# Reviewing a nanobody interface with NATD1

An arginine on a strand of Protein NATD1, from Oxyuridae, sits where the framework, CDR2 and CDR3 of a 118-residue nanobody converge. Around it lie aromatic side chains, acidic groups and an exposed stretch of backbone.

Target sequence: MGNAGKLIVEHIPKAFRFIVKSNGAQAVLDYRVLPNNIIEIFHTEVPPEYRGRGIAKQLCDSAFKYAADNYLKVYPSCSYAEKYAKETSNQAFKNLVVQNPKIVGS

Starting binder: QVQLVESGGGLVRPGGSLRLSCAASGSILSDYLMGWYRQAPGKQRELVARILPDGVTNYADSVKGRFTISRDNAKNAVYLQMNSLKPEDTAVYYCNAGTGRYSSDDYWGQGTQVTVSS

Predicted starting complex, target first:
């Protein structure tokens, strides 16, 4: 008997998105690519039926693990991602955070 | 191809207000991550405010409660209402039309100077 109720976060690289979905509802984390090996987490949205279950944290956990595994830094420009970055006890993830990254190539 | 033209910058005393406008041509802004960035001399360009296609907004901590970004799709324009201005808000302000994929594909305006001084 497995652990029923475990959330499944799916990374869709072609869409620059991490998702959790069930029965027509979807929680999302959107990122985009900046210069110098940085991803910017610019949008996190959890629909009402998913609230209170730690889904936004799990989305951020997955995005930060992806960045760590791929030698990327993270610029958290949306409200939740910024809060997550400040509050996480995972020092490896905290060390990935950058502020005011270079956005323009020239 | 998108072209962005900012306006509304100028000199204002501390505590004053300015409204920046960004008019776009060549494409419809409603599908872009529209934003305002600013750059003071010797500093990196920083995000001030962003409005997403679905209307969600994000603000830098230093401007929360004082600045409001809005979009008027009928006029193909984005605005930044800047209230309670401080000397540290002095910078060139740039309009940005960003894609949700690569910032290297972003479009930028030429910038408008905002100076907050006694």
């Amino acid at each position: 008997m497995g652990n029923a109720g475990k959330l499944i976060v799916e990374h869709i690289p072609k869409a620059f998105r991490f998702i959790v979905k069930s029965n027509g509802a979807q929680a999302v984390l959107d990122y985009r690519v900046l210069p110098n090996n940085i991803i910017e987490i610019f949008h996190t949205e959890v629909p009402p039926e998913y609230r209170g279950r730690g889904i936004a944290k799990q989305l951020c956990d997955s995005a930060f693990k992806y960045a760590a595994d791929n030698y990327l830094k993270v610029y958290p420009s949306c409200s939740y991602a910024e809060k997550y970055a400040k509050e996480t006890s995972n020092q490896a993830f905290k060390n990935l955070v950058v502020q005011n990254p270079k956005i323009v190539g020239s | 191809q998108v072209q962005l033209v900012e306006s509304g910058g100028g000199l204002v005393r501390p505590g004053g207000s300015l409204r920046l406008s960004c008019a776009a041509s060549g494409s419809i802004l409603s599908d872009y991550l529209m934003g305002w960035y600013r750059q003071a001399p010797g500093k990196q360009r920083e995000l001030v405010a962003r409005i997403l296609p679905d209307g969600v907004t994000n603000y830098a901590d230093s401007v929360k409660g004082r600045f409001t970004i809005s979009r008027d799709n009928a006029k193909n324009a984005v605005y930044l209402q800047m209230n309670s201005l401080k000397p540290e808000d002095t910078a060139v302000y740039y309009c940005n039309a960003g894609t949700g994929r690569y910032s290297s594909d972003d479009y930028w305006g030429q910038g408008t100077q905002v100076t907050v001084s006694s």

All structures and binding outcomes here come from computation, with nothing measured at the bench. Numbering runs sequentially along each chain and follows no antibody scheme. Each variant is built on the running best, initially the starting binder.

## R50E/R101F

Adding R50E/R101F to the binder is predicted to make binding far weaker. Binder R50, in CDR2, forms a salt bridge with target E40 and a hydrogen bond to S77, while R101, in CDR3, contacts target K14, F16 and V33. The variant cannot be placed reliably. Repulsion between the new glutamate and target E40 is plausible, but either change could be responsible.

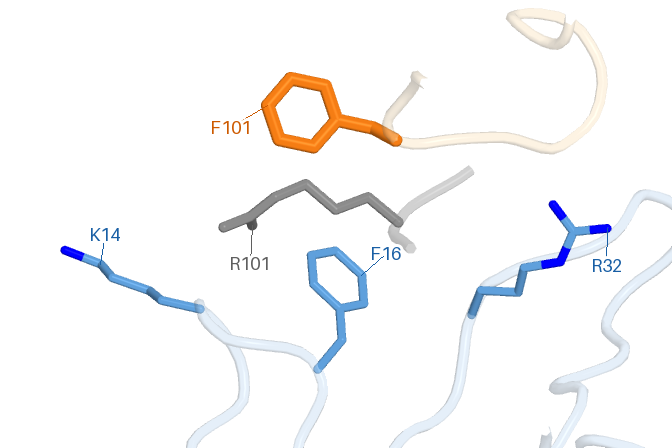
R101F overlaid on the earlier pose, with the old side chain gray, the new one orange and target K14, F16 and R32 blue. Throughout, dashed lines are the polar contacts of just the one model drawn; the text goes by what most predictions agree on, which may be fewer bonds.

## L52Y

L52Y is expected to make the nanobody a much looser binder than the running best. In CDR2, L52 rests against target F42 and H43. Tyrosine keeps both contacts and adds a hydrogen bond to the F42 backbone. Elsewhere, binder Y37 loses its bond to target R32, binder S103 leaves target L34, and binder N58 switches from the backbone of target S79 to that of S77. The larger ring may shift the whole interface.

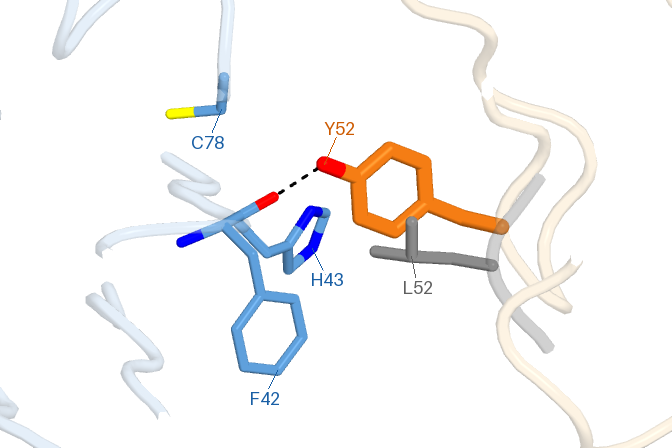
L52Y beside target F42, H43 and C78.

## L52P

Carrying L52P, the binder forms a predicted interaction far weaker than that of the running best. No dependable binding arrangement emerges. Proline probably cannot cover target F42 and H43 as leucine does, and may also distort CDR2.

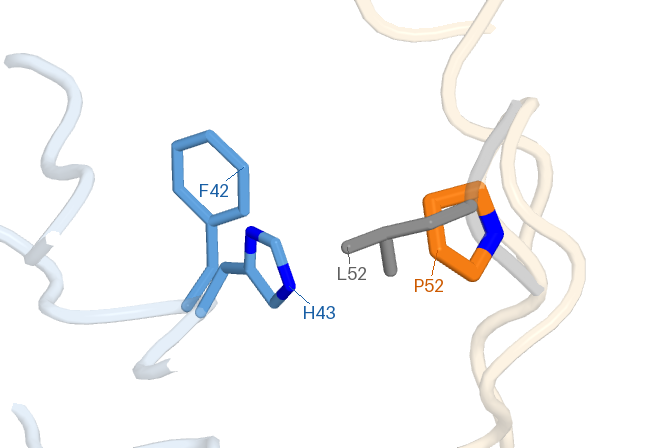
L52P overlaid on the earlier pose, near target F42 and H43.

## G98D

For the G98D variant, computed binding is far weaker than that of the running best. This CDR3 glycine only grazes target R32. Aspartate could in principle pair with that arginine, yet the complex becomes uncertain, perhaps because the position has no room for a side chain.

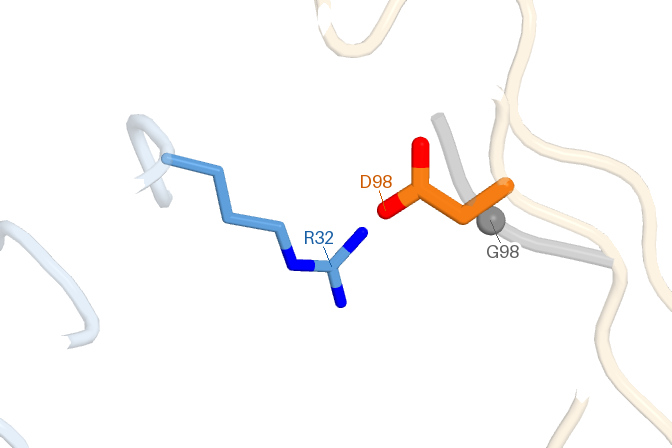
G98D overlaid on the earlier pose, near target R32.

## T99S/R101K

Adding T99S/R101K is predicted to weaken binding greatly. In CDR3, T99 has no lasting target contact, whereas R101 lies against target F16, bonds to the K14 backbone and pairs backbones with V33. Both changes are conservative, but the variant has no reliable placement. Preserving charge and hydroxyl chemistry appears insufficient, though the two effects cannot be separated.

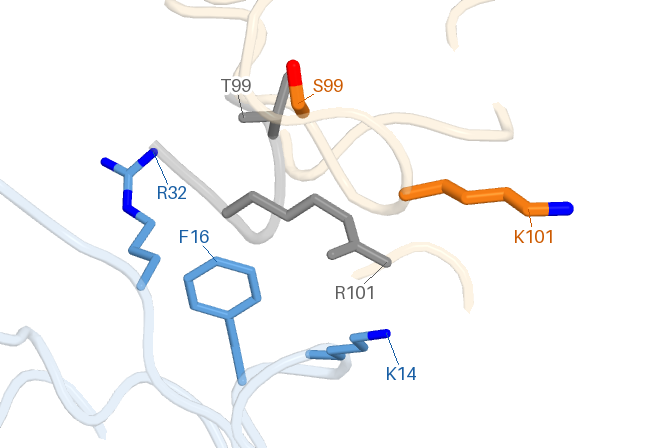
T99S/R101K overlaid on the earlier pose, near target K14, F16 and R32.

## T99N

T99N is expected to leave the binder about as tight as the running best. Asparagine brushes target R32, where threonine has no steady partner. Hydrogen bonds from binder Y37 to target R32 and from binder R101 to target K14 disappear, suggesting that neither is essential. The change is not kept.

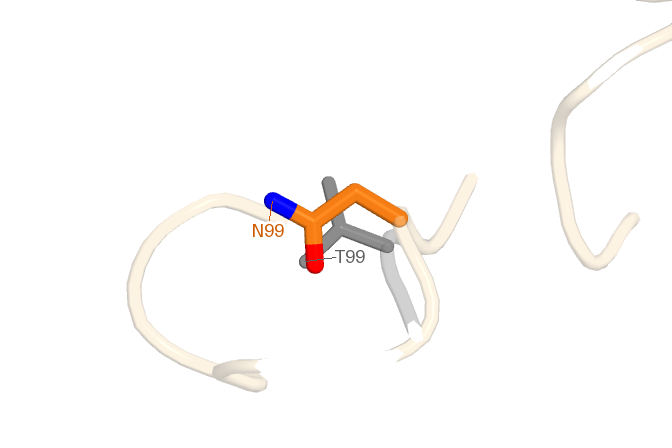
T99N, with no target residue close enough to be drawn.

## L33N/L52F

With L33N/L52F, the modelled interaction is far weaker than that of the running best. Binder L33, in CDR1, and L52 both touch target F42, and the variant's contacts are uncertain. A polar amide may suit that ring poorly, while phenylalanine could crowd the site, as proposed for tyrosine.

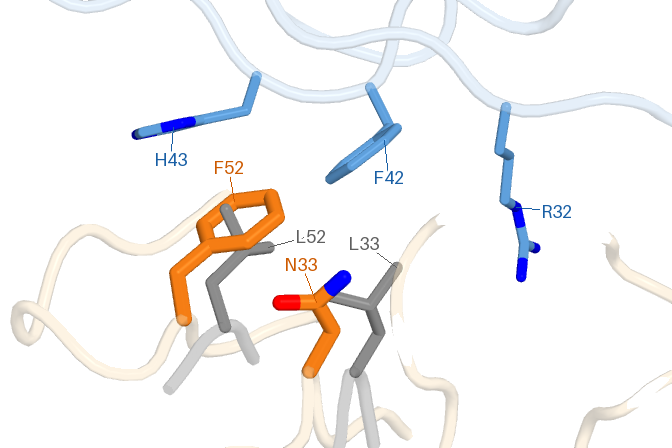
L33N/L52F near target R32, F42 and H43.

## L33I/T99G

The L33I/T99G variant falls far below the running best in predicted binding. It has no well-defined position on the target. Isoleucine branches closer to the backbone than leucine and may fit target F42 less well. Glycine, though it replaces a residue without steady contacts, may loosen CDR3.

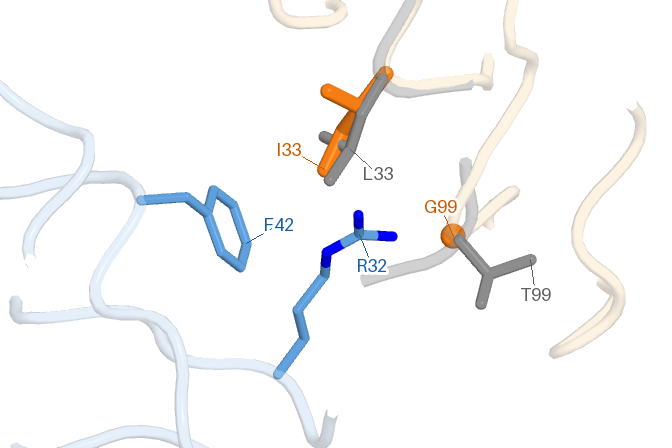
L33I/T99G overlaid on the earlier pose, near target R32 and F42.

## Y102M

Adding Y102M is expected to make binding much weaker. The CDR3 tyrosine lies against target F16 and V33, and with methionine the complex is no longer reliably defined. A flexible chain probably cannot replace the broad, flat ring on this hydrophobic patch.

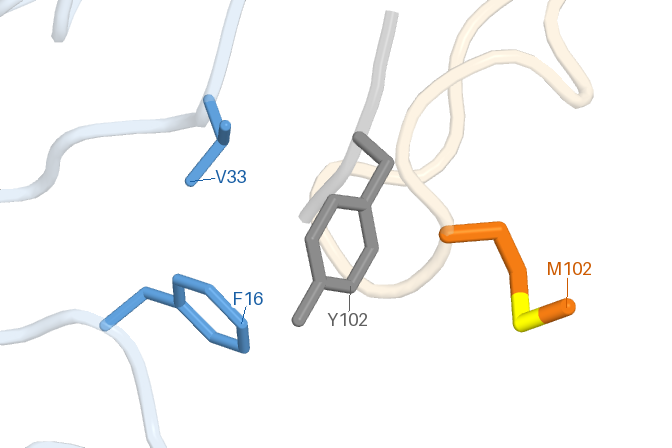
Y102M overlaid on the earlier pose, near target F16 and V33.

## D54N/N58R

D54N/N58R gives a predicted binder far looser than the running best. In CDR2, D54 sits near the like charge of target E45, while N58 touches target C78 and bonds to the S79 backbone. Removing the repulsion looks helpful, so the long, charged arginine may be the difficulty, but there is no trustworthy arrangement or single change to confirm this.

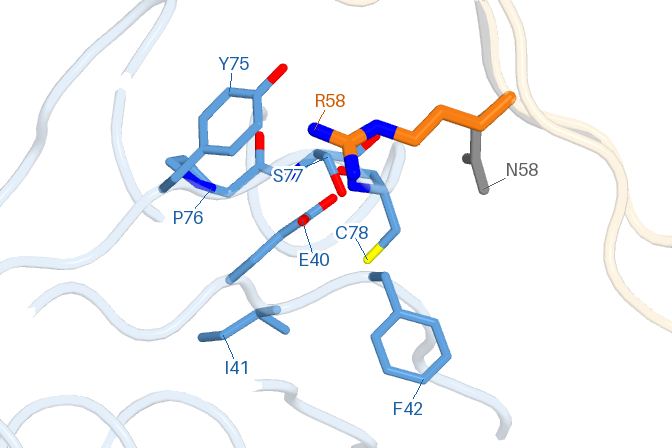
N58R overlaid on the earlier pose, near target residues including E40, F42, S77 and C78.

## G100P/S103V

Carrying G100P/S103V, the binder forms a predicted interaction stronger than that of the running best. In CDR3, proline keeps glycine's light contacts with target F16, Y31, R32 and F42. Valine gives up serine's hydrogen bond to the target I103 backbone, retains the V33 backbone pairing and L34 contact, and adds contact with R32 and P35. Binder L33 also reaches target R32, while binder N58 loses its bond to target S79.

A stiffer loop, fuller nonpolar packing or both could explain the gain. The pair is carried forward.

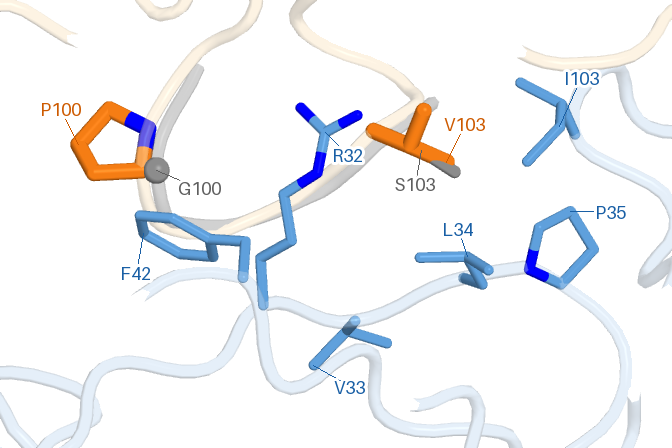
G100P/S103V among target R32, V33, L34, P35, F42 and I103.

## T57P/V103N

For T57P/V103N, computed binding is far weaker than that of the new running best. The variant's placement is uncertain. Asparagine puts a polar amide where valine meets target R32, L34 and P35. Binder T57 has no steady target contact, but proline there could bend CDR2, so either change may contribute.

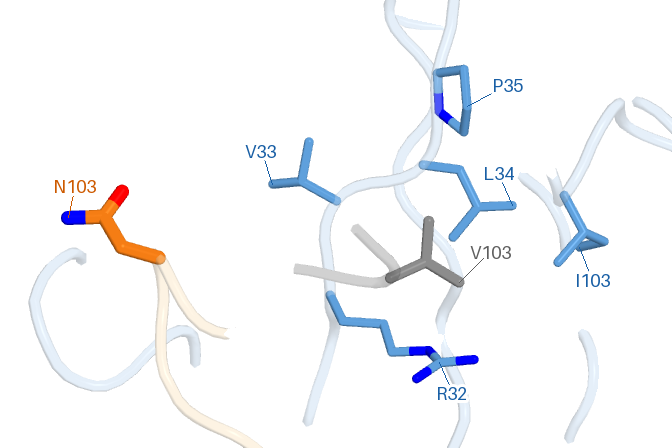
V103N overlaid on the earlier pose, near target R32, V33, L34, P35 and I103.

## N58Y

Adding N58Y is predicted to make binding tighter. In the running best, this CDR2 asparagine touches only target C78. Tyrosine spreads across target S77, C78 and E82 and forms a hydrogen bond to E82. Its ring probably covers the target loop better while carrying a hydroxyl out to the adjoining helix. N58Y joins the running best.

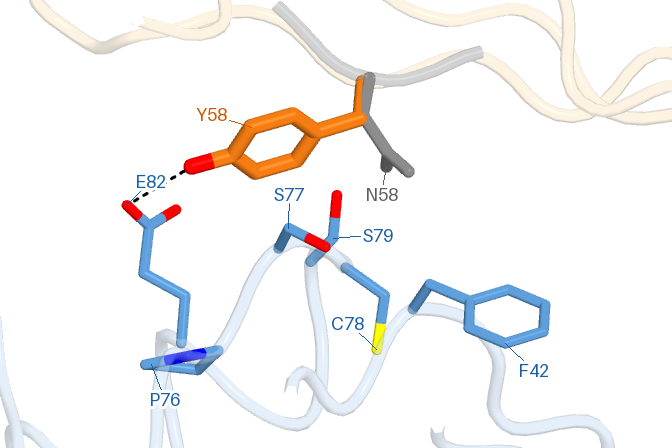
N58Y beside target F42, P76, S77, C78, S79 and E82.

## L33F/D106L

L33F/D106L is expected to yield a much looser binder than the running best. Binder L33 sits against target R32 and F42, and D106, in CDR3, forms a salt bridge with that arginine. Leucine cannot supply the charge, and phenylalanine may be too bulky. Without a reliable complex, the cause stays open.

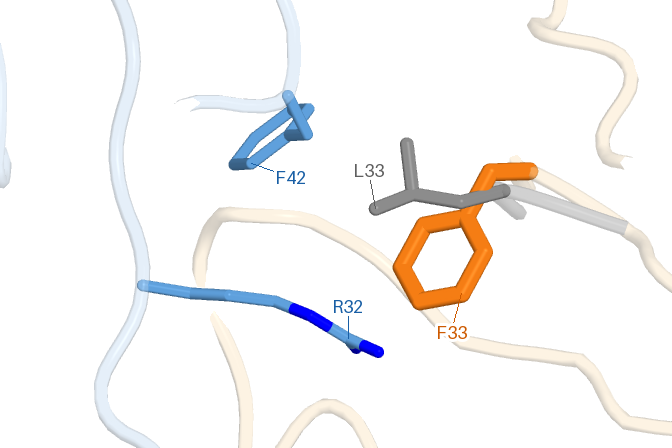
L33F overlaid on the earlier pose, near target R32 and F42.

## P100G/V103S

With P100G/V103S, the modelled interaction is far weaker than that of the running best. This restores the starting CDR3 while keeping binder Y58. Glycine retains only a light touch on target R32, and serine keeps target V33 and L34 but loses R32. Binder Y37 and the T99 backbone lose their bonds to target R32, and binder R45 leaves target V104. The proline and valine pair seems to help seat the wider interface.

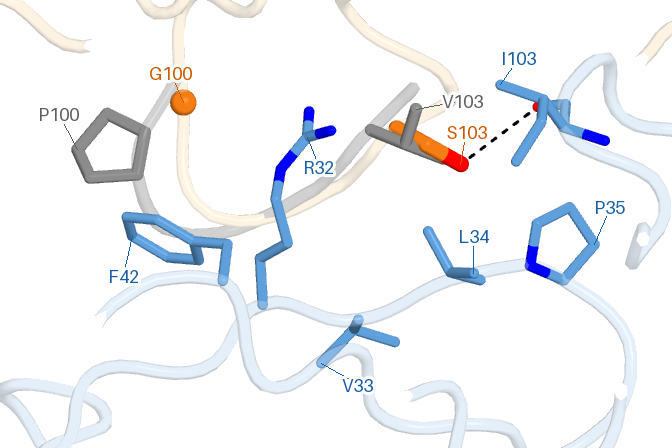
P100G/V103S among target R32, V33, L34, P35, F42 and I103.

## P100L

The P100L variant is computed to bind far more weakly than the running best. Proline only skims target F16, Y31, R32 and F42, yet leucine leaves no dependable arrangement. This suggests that compact size or backbone shape matters more here than added hydrophobic surface.

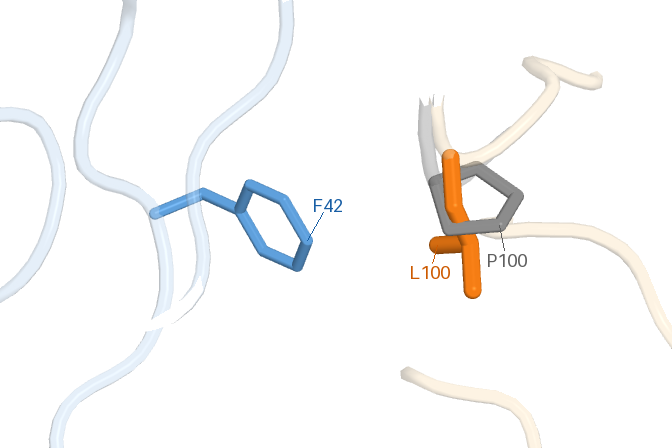
P100L beside target F42.

## The resulting design: N58Y/G100P/S103V

The best design overall carries N58Y/G100P/S103V. Its predicted binding is far better than that of the start, and its interface is modelled with confidence.

Final binder: QVQLVESGGGLVRPGGSLRLSCAASGSILSDYLMGWYRQAPGKQRELVARILPDGVTYYADSVKGRFTISRDNAKNAVYLQMNSLKPEDTAVYYCNAGTPRYVSDDYWGQGTQVTVSS

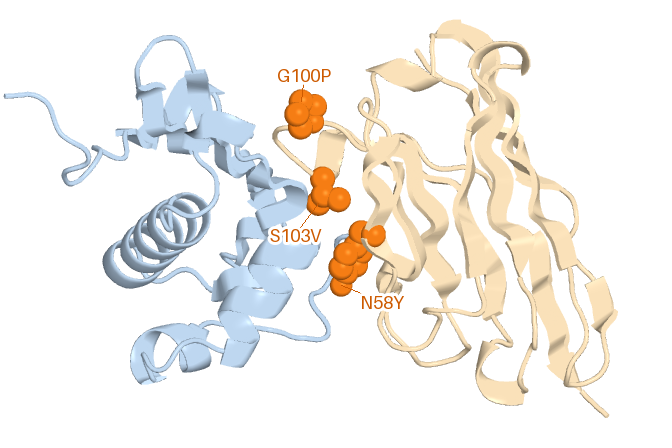
The whole final complex, with the target pale blue, the binder pale orange and the side chains changed by N58Y/G100P/S103V as orange spheres.

## What this target wants from a binder

The predictions favor a CDR3 that follows the target strand from R32 to L34. Binder R101 and V103 pair backbones with target V33, an aromatic ring at binder 102 covers target F16 and V33, and an acid at binder 106 meets target R32. Proline at binder 100 and a small nonpolar side chain at 103 are favored together, though their separate shares are unknown.

In the other loops, the predictions favor leucines at binder 33 and 52, facing target F42 and H43, and tyrosine at binder 58, reaching target E82. Binder R50 supplies a positive partner for target E40. Framework Y37, Q44, R45 and W108 hold target K102 to V104, while binder D61 and K64 form salt bridges with target K86 and E82, respectively. These framework positions remain untested.

The clearest binder changes to avoid are tyrosine or proline at 52, aspartate at 98, leucine at 100 and methionine at 102. Replacements at 33, 50, 54, 57, 101 and 106, along with arginine at 58 and asparagine at 103, fare poorly but are tested only in pairs, so the predictions argue against them less firmly.